# Side-chain swaps in a minibinder against FilR1

The target is the methanogenesis regulatory protein FilR1 middle domain-containing protein.

Target sequence, possibly a single domain: MEKIGWLSDSVLVTDSETDIFKVHSNFINLLRDAKEIRGVSSIFVPEFSSLFEELILKKKVDVHLVLKKEVQEKIDKEILKEIFSIKGSKFNLYILEENIKAAFTVTDYFFSIGFVRMDGTYDYSNDLISYSKKAIAWGYELFEYYVKLSKRVTSL

Starting minibinder: RRRRSLSEEERRRRRRREFEEYFQYAFNELKEEFKEIAKNFGDDDKELLEELEELFREFLRAIRQYF

In silico complex, binder last:
């Protein structure tokens, strides 16, 4: 595995008193520019449902999501029905029943990872991002492990 | 007046320490999860974790400069 130096270009994005949604906005903007998205999420963010609907249905972005079971259960069933009803959709959904804390995303041009606080809640105010090709390659390898633990969903 | 300036510096140092402790905790939790997952497939987790450790060290270094 070639992992040497992959994270030398990492950047911490942190909310500030003058921009309390900086992490959220930055992440959404990064995703809008992606051609291929692979994400593992232990958390549910309602705004991401609308974003991924746009990316999948309108922009036809290649999207692979590994979701914790309770996260998938919070997604609007009508949105999922619509996405699964489209033949040739580039959407791949995987459900992970194991209890995980990870939340990370790897795309064609960036890697992003978030953290869980000591009280068990997700930290929405901090996001570690890398644009290095080595970090992206590492993220793909990590994503494969989560996919192998999960079960693919092809229909509701 | 200098007390006010020192108090601000003391608050900044405390926030940095709390931030470092938080991220040390958060990083260790992720490391243990990745380690367990790699074991499920019989893979050597040494290289996977070494790169994550290096990321964490660079990250902490950047945080110290930020505060």
């Amino acid at each position: 595995m070639e992992k040497i130096g992959w994270l030398s270009d990492s950047v911490l994005v942190t909310d500030s008193e003058t921009d309390i949604f900086k992490v959220h906005s930055n992440f959404i903007n990064l995703l809008r520019d992606a051609k291929e998205i692979r994400g593992v999420s232990s958390i549910f963010v309602p705004e991401f449902s609308s974003l991924f609907e746009e990316l999948i249905l309108k922009k036809k972005v290649d999207v692979h999501l590994v979701l914790k079971k309770e996260v998938q259960e919070k997604i609007d069933k009508e949105i999922l029905k619509e996405i699964f009803s489209i033949k040739g959709s580039k959407f791949n959904l995987y459900i992970l029943e194991e209890n995980i804390k990870a939340a990370f995303t790897v795309t064609d041009y960036f890697f992003s990872i978030g953290f869980v606080r000591m009280d068990g809640t997700y930290d929405y105010s901090n996001d570690l991002i890398s644009y290095s090709k080595k970090a992206i390659a590492w993220g793909y390898e990590l994503f494969e492990y989560y996919v192998k633990l999960s079960k693919r969903v092809t229909s509701l | 007046r200098r007390r006010r300036s020192l108090s601000e510096e003391e608050r900044r140092r405390r926030r940095r320490r709390e931030f470092e402790e938080y991220f040390q905790y958060a990083f260790n939790e992720l490391k243990e999860e990745f380690k367990e997952i790699a074991k499920n497939f019989g893979d050597d987790d040494k290289e996977l974790l070494e790169e994550l450790e290096e990321l964490f060290r660079e990250f902490l270094r950047a945080i110290r400069q930020y505060f």

All structures and binding effects described here are computed, not measured.

## The target's helix at W138

What happens when the starting binder takes the swaps K35E and L48F?

Prediction: The pair is predicted to strengthen binding, and this variant becomes the parent, the design on which further swaps are made. Binder position 35, in helix 1, has no steady target contact before or after. In helix 2, L48 touches only the target's W138, whereas F48 also reaches E141, L142 and Y145 and makes a backbone hydrogen bond to W138. The ring's wider coverage is the likelier cause, although neither swap is tested alone.

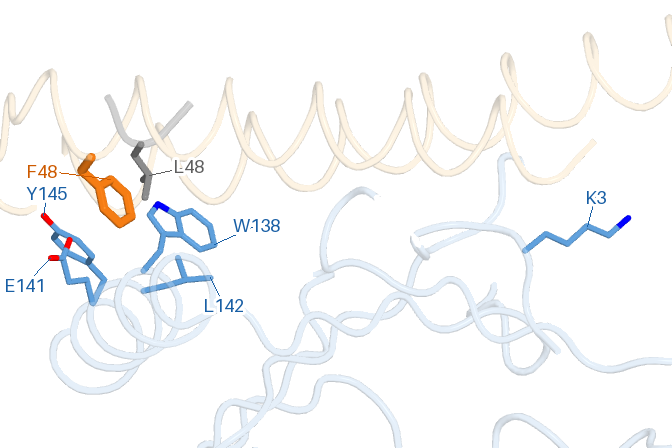
Binder swap L48F, with the old side chain gray, the new one orange, and target residues including W138, E141, L142 and Y145 blue. Throughout, dashed lines are the polar contacts of just the one model drawn; the discussion ignores those that don't recur across predictions.

## The target's strands and the R117 loop

What does Y22L do in the binder's helix 1?

Prediction: This swap is predicted to weaken binding, so the parent stays. Y22 rests against the target's R117 and D123 and hydrogen-bonds to D123. The variant cannot be placed reliably, but leucine lacks both the ring and the hydroxyl, and either loss may matter beside this charged loop.

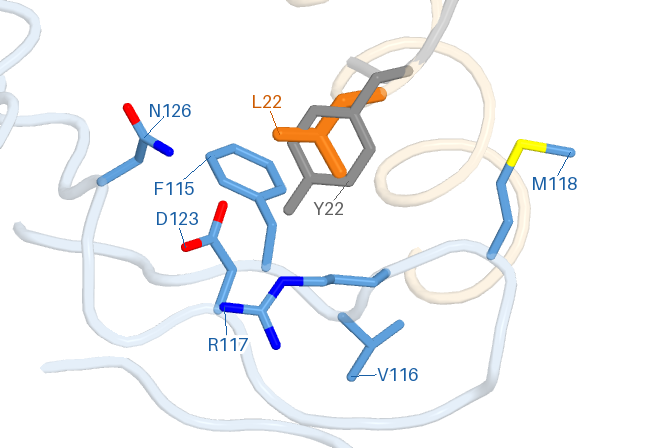
Binder swap Y22L near the target's F115, R117 and D123.

How does the binder fare with E54F and Y66I, both in helix 2?

Prediction: Weaker binding is predicted, and both swaps are dropped. E54 forms a salt bridge with the target's K134, while F54 finds no lasting partner. Position 66 merely trades a glancing contact with target T14 for one with L12, and binder I63 loses touch with L12. The missing salt bridge is a plausible cause, though it is not isolated.

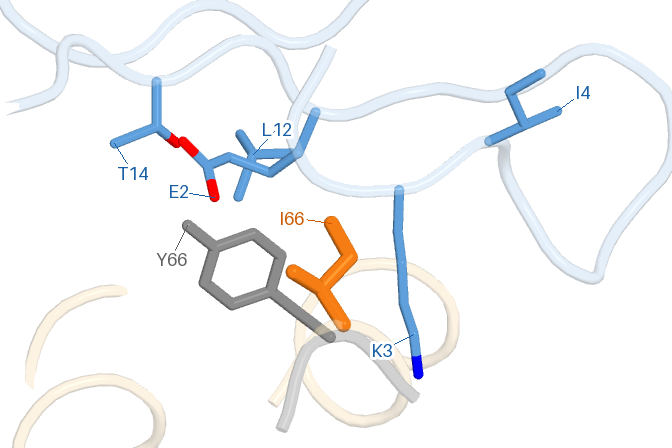
Binder swap Y66I with target residues including L12 and T14.

What follows from F59H in helix 2?

Prediction: Histidine is predicted to weaken binding greatly, and F59 stays. In the parent, it lies against the target's strand residues F115 and L128. No dependable model of the new complex emerges, but a more polar ring probably suits this oily patch poorly.

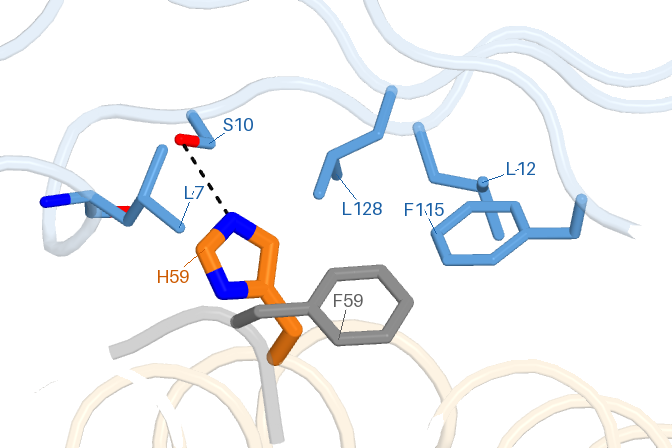
Binder swap F59H among the target's L12, F115 and L128.

How does Y25D in helix 1 affect binding?

Prediction: It is predicted to weaken binding sharply and is not kept. Y25 leans on M118 in a target loop, and the variant's placement is uncertain. A short, charged aspartate presumably cannot replace the broad surface that tyrosine offers methionine.

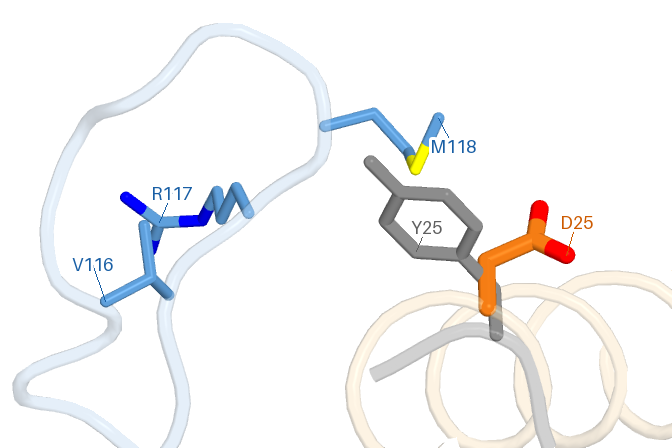
Binder swap Y25D beside the target's V116, R117 and M118.

What comes of pairing A26Q in helix 1 with I63V in helix 2?

Prediction: Together they are predicted to weaken binding greatly, leaving the parent unchanged. There, A26 meets the target's F115 and I63 meets L12; the variant has no trustworthy bound arrangement. Glutamine may crowd a space suited to alanine, valine may fall short of L12, or both.

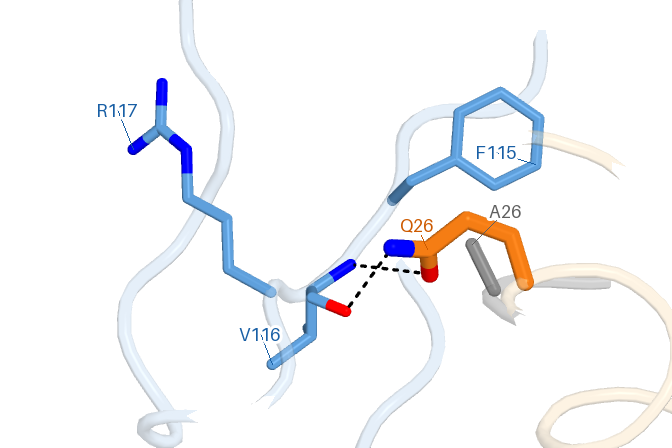
Binder swap A26Q next to the target's F115, V116 and R117.

And if the same positions take A26H and I63W?

Prediction: Binding is again predicted to weaken greatly, and neither swap survives. The model is too uncertain to show what becomes of the contacts with target F115 and L12. Both variants enlarge binder residue 26, which suggests limited room there, but both also alter residue 63.

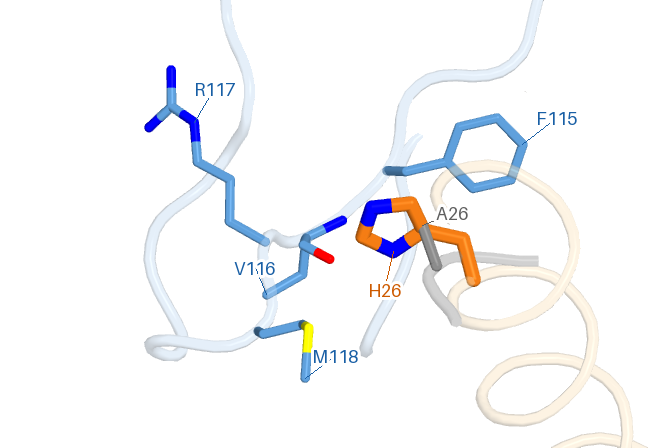
Binder swap A26H with the target's F115, V116, R117 and M118.

## From the target's E98 loop to its strands and Y145 helix

What is the effect of N40R, near the end of the binder's helix 1?

Prediction: Arginine is predicted to strengthen binding, giving a new parent. N40 has no persistent contact in the previous parent, whereas R40 forms a salt bridge with the target's E98 and lies against L149. Its long stem and positive tip appear to suit these neighbours. Elsewhere, binder F23 gains target L128 and F27 gains F115 and L128, while F59 leaves F115 and I63 leaves L12.

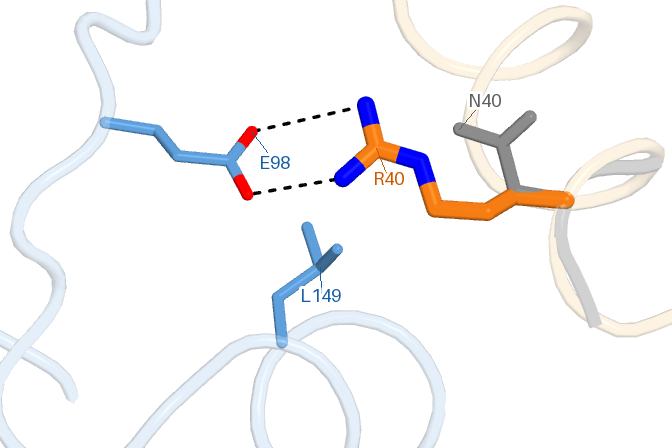
Binder swap N40R with the target's E98 and L149.

How do Y22W and F59T act together?

Prediction: They are predicted to weaken binding and are set aside. W22 adds contacts with the target's F115, M118 and N126, and hydrogen-bonds to the V116 backbone instead of D123. F59 now spans target S10, F111, I113, L128 and S130, of which T59 retains only L128. Binder F23 also loses N126 and L128. Reduced strand coverage may outweigh anything tryptophan adds, though losing the D123 hydrogen bond could also matter.

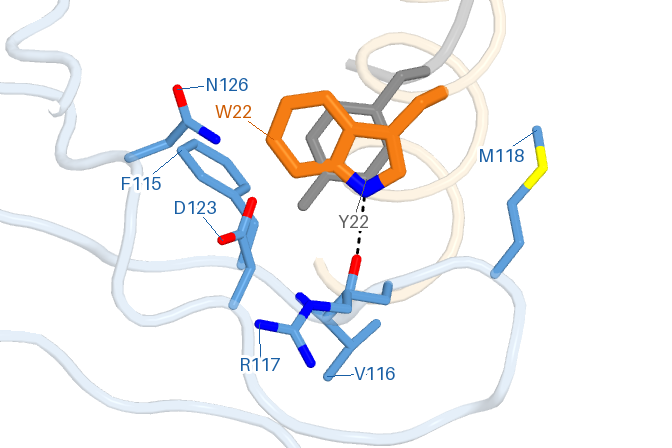
Binder swap Y22W among the target's F115, V116, R117, M118, D123 and N126.

What if helix 1 carries F27N and A38M?

Prediction: Much weaker binding is predicted, so the parent stands. Its F27 covers the target's F115 and L128, and A38 sits against Y145. With no reliable structure for the variant, lost hydrophobic contact at 27 and crowding at 38 remain only possibilities.

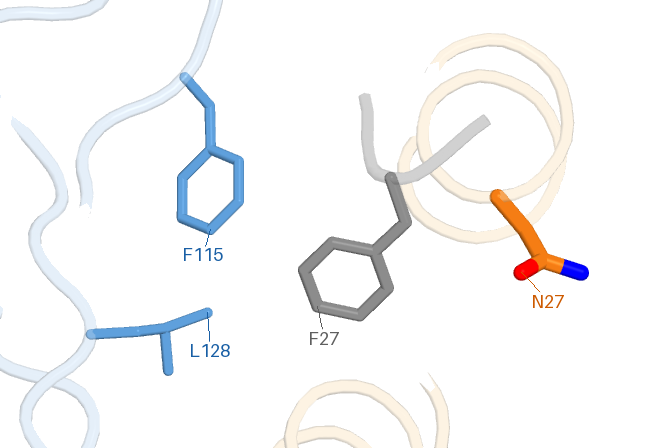
Binder swap F27N near the target's F115 and L128, with the variant overlaid on the parent's pose.

Where do F41M in helix 1 and I63W in helix 2 lead?

Prediction: This variant is predicted to weaken binding greatly and is discarded. M41 touches the same target residues as F41: Y145, K148 and L149. Position 63 switches from target L128 to L12. Binder F23 loses L12 and L128 and F27 loses F115, although L55 gains W6. Bulky tryptophan may disturb the fit along the strands, but methionine could share the responsibility.

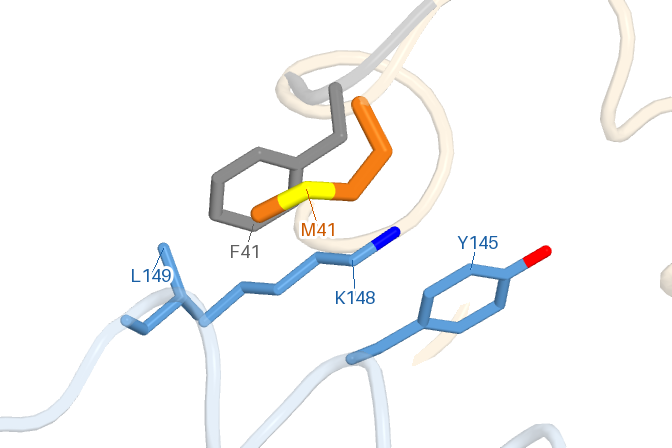
Binder swap F41M beside the target's Y145, K148 and L149.

What do F23E and I37W do in helix 1?

Prediction: The combination is predicted to weaken binding severely, and neither swap is kept. F23 contacts the target's L12, F115, N126 and L128, while I37 nestles against Y145, Y146 and L149. How the variant would sit is unresolved. Glutamate may bring charge into a largely nonpolar patch, and tryptophan may overfill isoleucine's space.

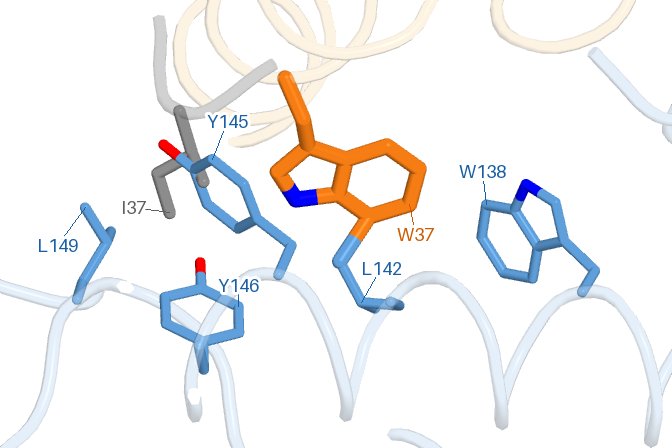
Binder swap I37W with target residues including Y145, Y146 and L149.

How does the binder respond to E33D in helix 1 and E54Q in helix 2?

Prediction: These swaps are predicted to weaken binding greatly, so both glutamates remain. E33 touches the target's I100 and K101 and hydrogen-bonds to Y146 and the backbone of K101 and A102. E54 pairs with target K134. The variant yields no credible placement, but aspartate may be too short for those hydrogen bonds, and neutral glutamine cannot form a salt bridge.

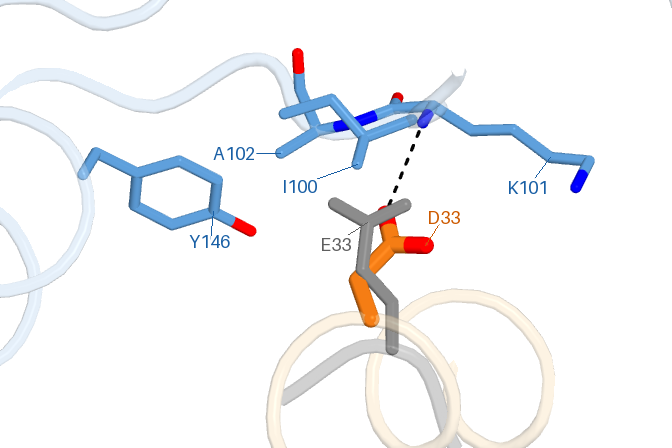
Binder swap E33D near the target's I100, K101, A102 and Y146.

## Around the target's E141 and L142

What results from L30W in helix 1 with F48R in helix 2?

Prediction: Predicted binding is about unchanged, and the parent is retained. W30 keeps the target's A102, I113 and F115, gives up K101, and adds F104 and L142. R48 loses W138 and L142 but forms a salt bridge with E141. The binder also shifts, rearranging other contacts. Gains and losses may cancel, so neither swap is shown to be neutral alone.

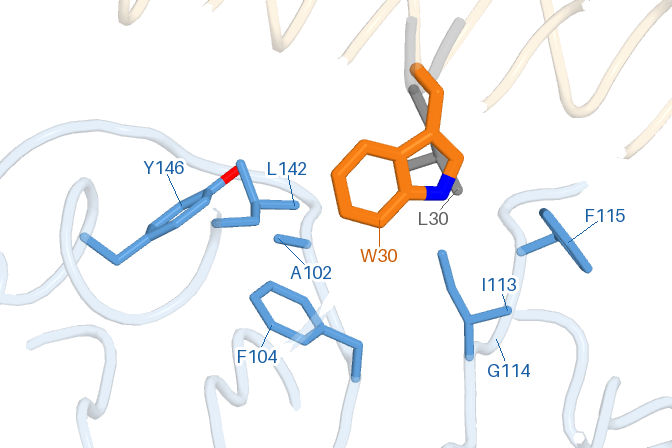
Binder swap L30W among the target's A102, F104, I113, F115 and L142.

What about F34L in helix 1 with E47R in helix 2?

Prediction: The swaps are predicted to strengthen binding, and both enter the parent. L34 keeps the target's W138 and L142 but no longer reaches I113 or Y146. Where E47 has no regular partner, R47 makes a salt bridge with target E141. That charge pairing may explain the gain, though leucine's role is not separated and other contacts shift, with binder Y22 gaining F115 and F27 losing it.

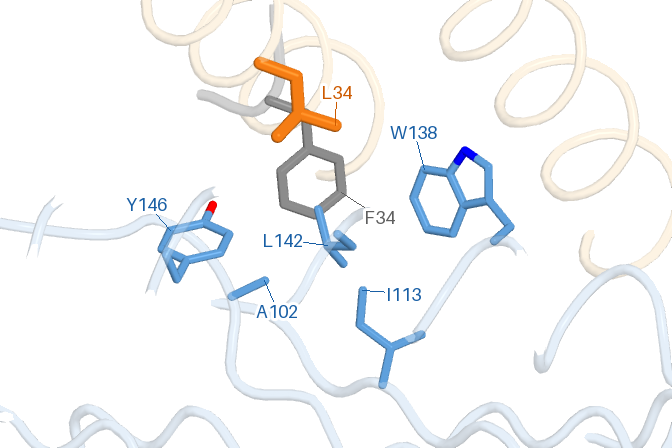
Binder swap F34L with the target's I113, W138, L142 and Y146.

## The target's N-terminal stretch

How do F19L in helix 1 and E58S in helix 2 change binding?

Prediction: Binding is predicted to strengthen, and both are carried forward. L19 only grazes the target's L12 and N126, against which F19 rests. S58 replaces glutamate's contact with target L7 by one with W6 and a hydrogen bond to S10. New hydrogen bonds also join binder R15 to T14 and Y22 to the F115 backbone. The smaller side chains may let the helices settle more favorably, but neither can be credited alone.

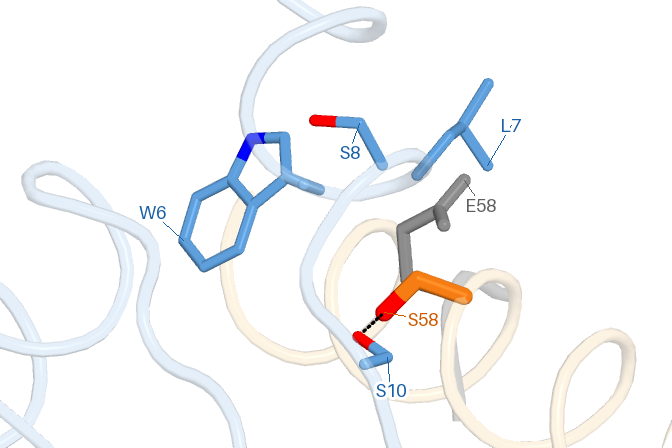
Binder swap E58S near the target's W6, L7, S8 and S10.

## The whole interface

The best design carries F19L, F34L, K35E, N40R, E47R, L48F and E58S, and is predicted to bind far more strongly than the starting binder, with a confidently modelled interface.

Final sequence: RRRRSLSEEERRRRRRRELEEYFQYAFNELKEELEEIAKRFGDDDKRFLEELEELFRSFLRAIRQYF

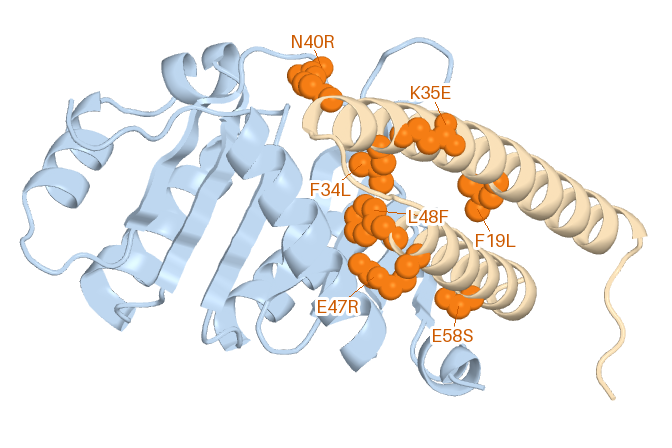
The final complex, with the target pale blue, the binder pale orange, and side chains that differ from the start as orange spheres.

The predictions favor a hydrophobic centre on the binder. F23 and F59 cover the target's strands, Y25 meets M118, and L34, I37, F41 and F48 line the target helix from W138 to L149. Single swaps support tyrosine over leucine at 22, tyrosine over aspartate at 25, and phenylalanine over histidine at 59.

Around that centre, they favor polar side chains matched in charge and reach. The clearest case is binder R40 with target E98. Paired swaps also point to R47 for target E141, E54 for K134, S58 for S10, and E33 for Y146 and the K101 backbone.

The predictions argue against polar replacements at binder positions 25 and 59. More tentatively, since these swaps come in pairs, they disfavor polar residues at 23 and 27, a shorter acid at 33, and added bulk at 26, 37, 38 and 63.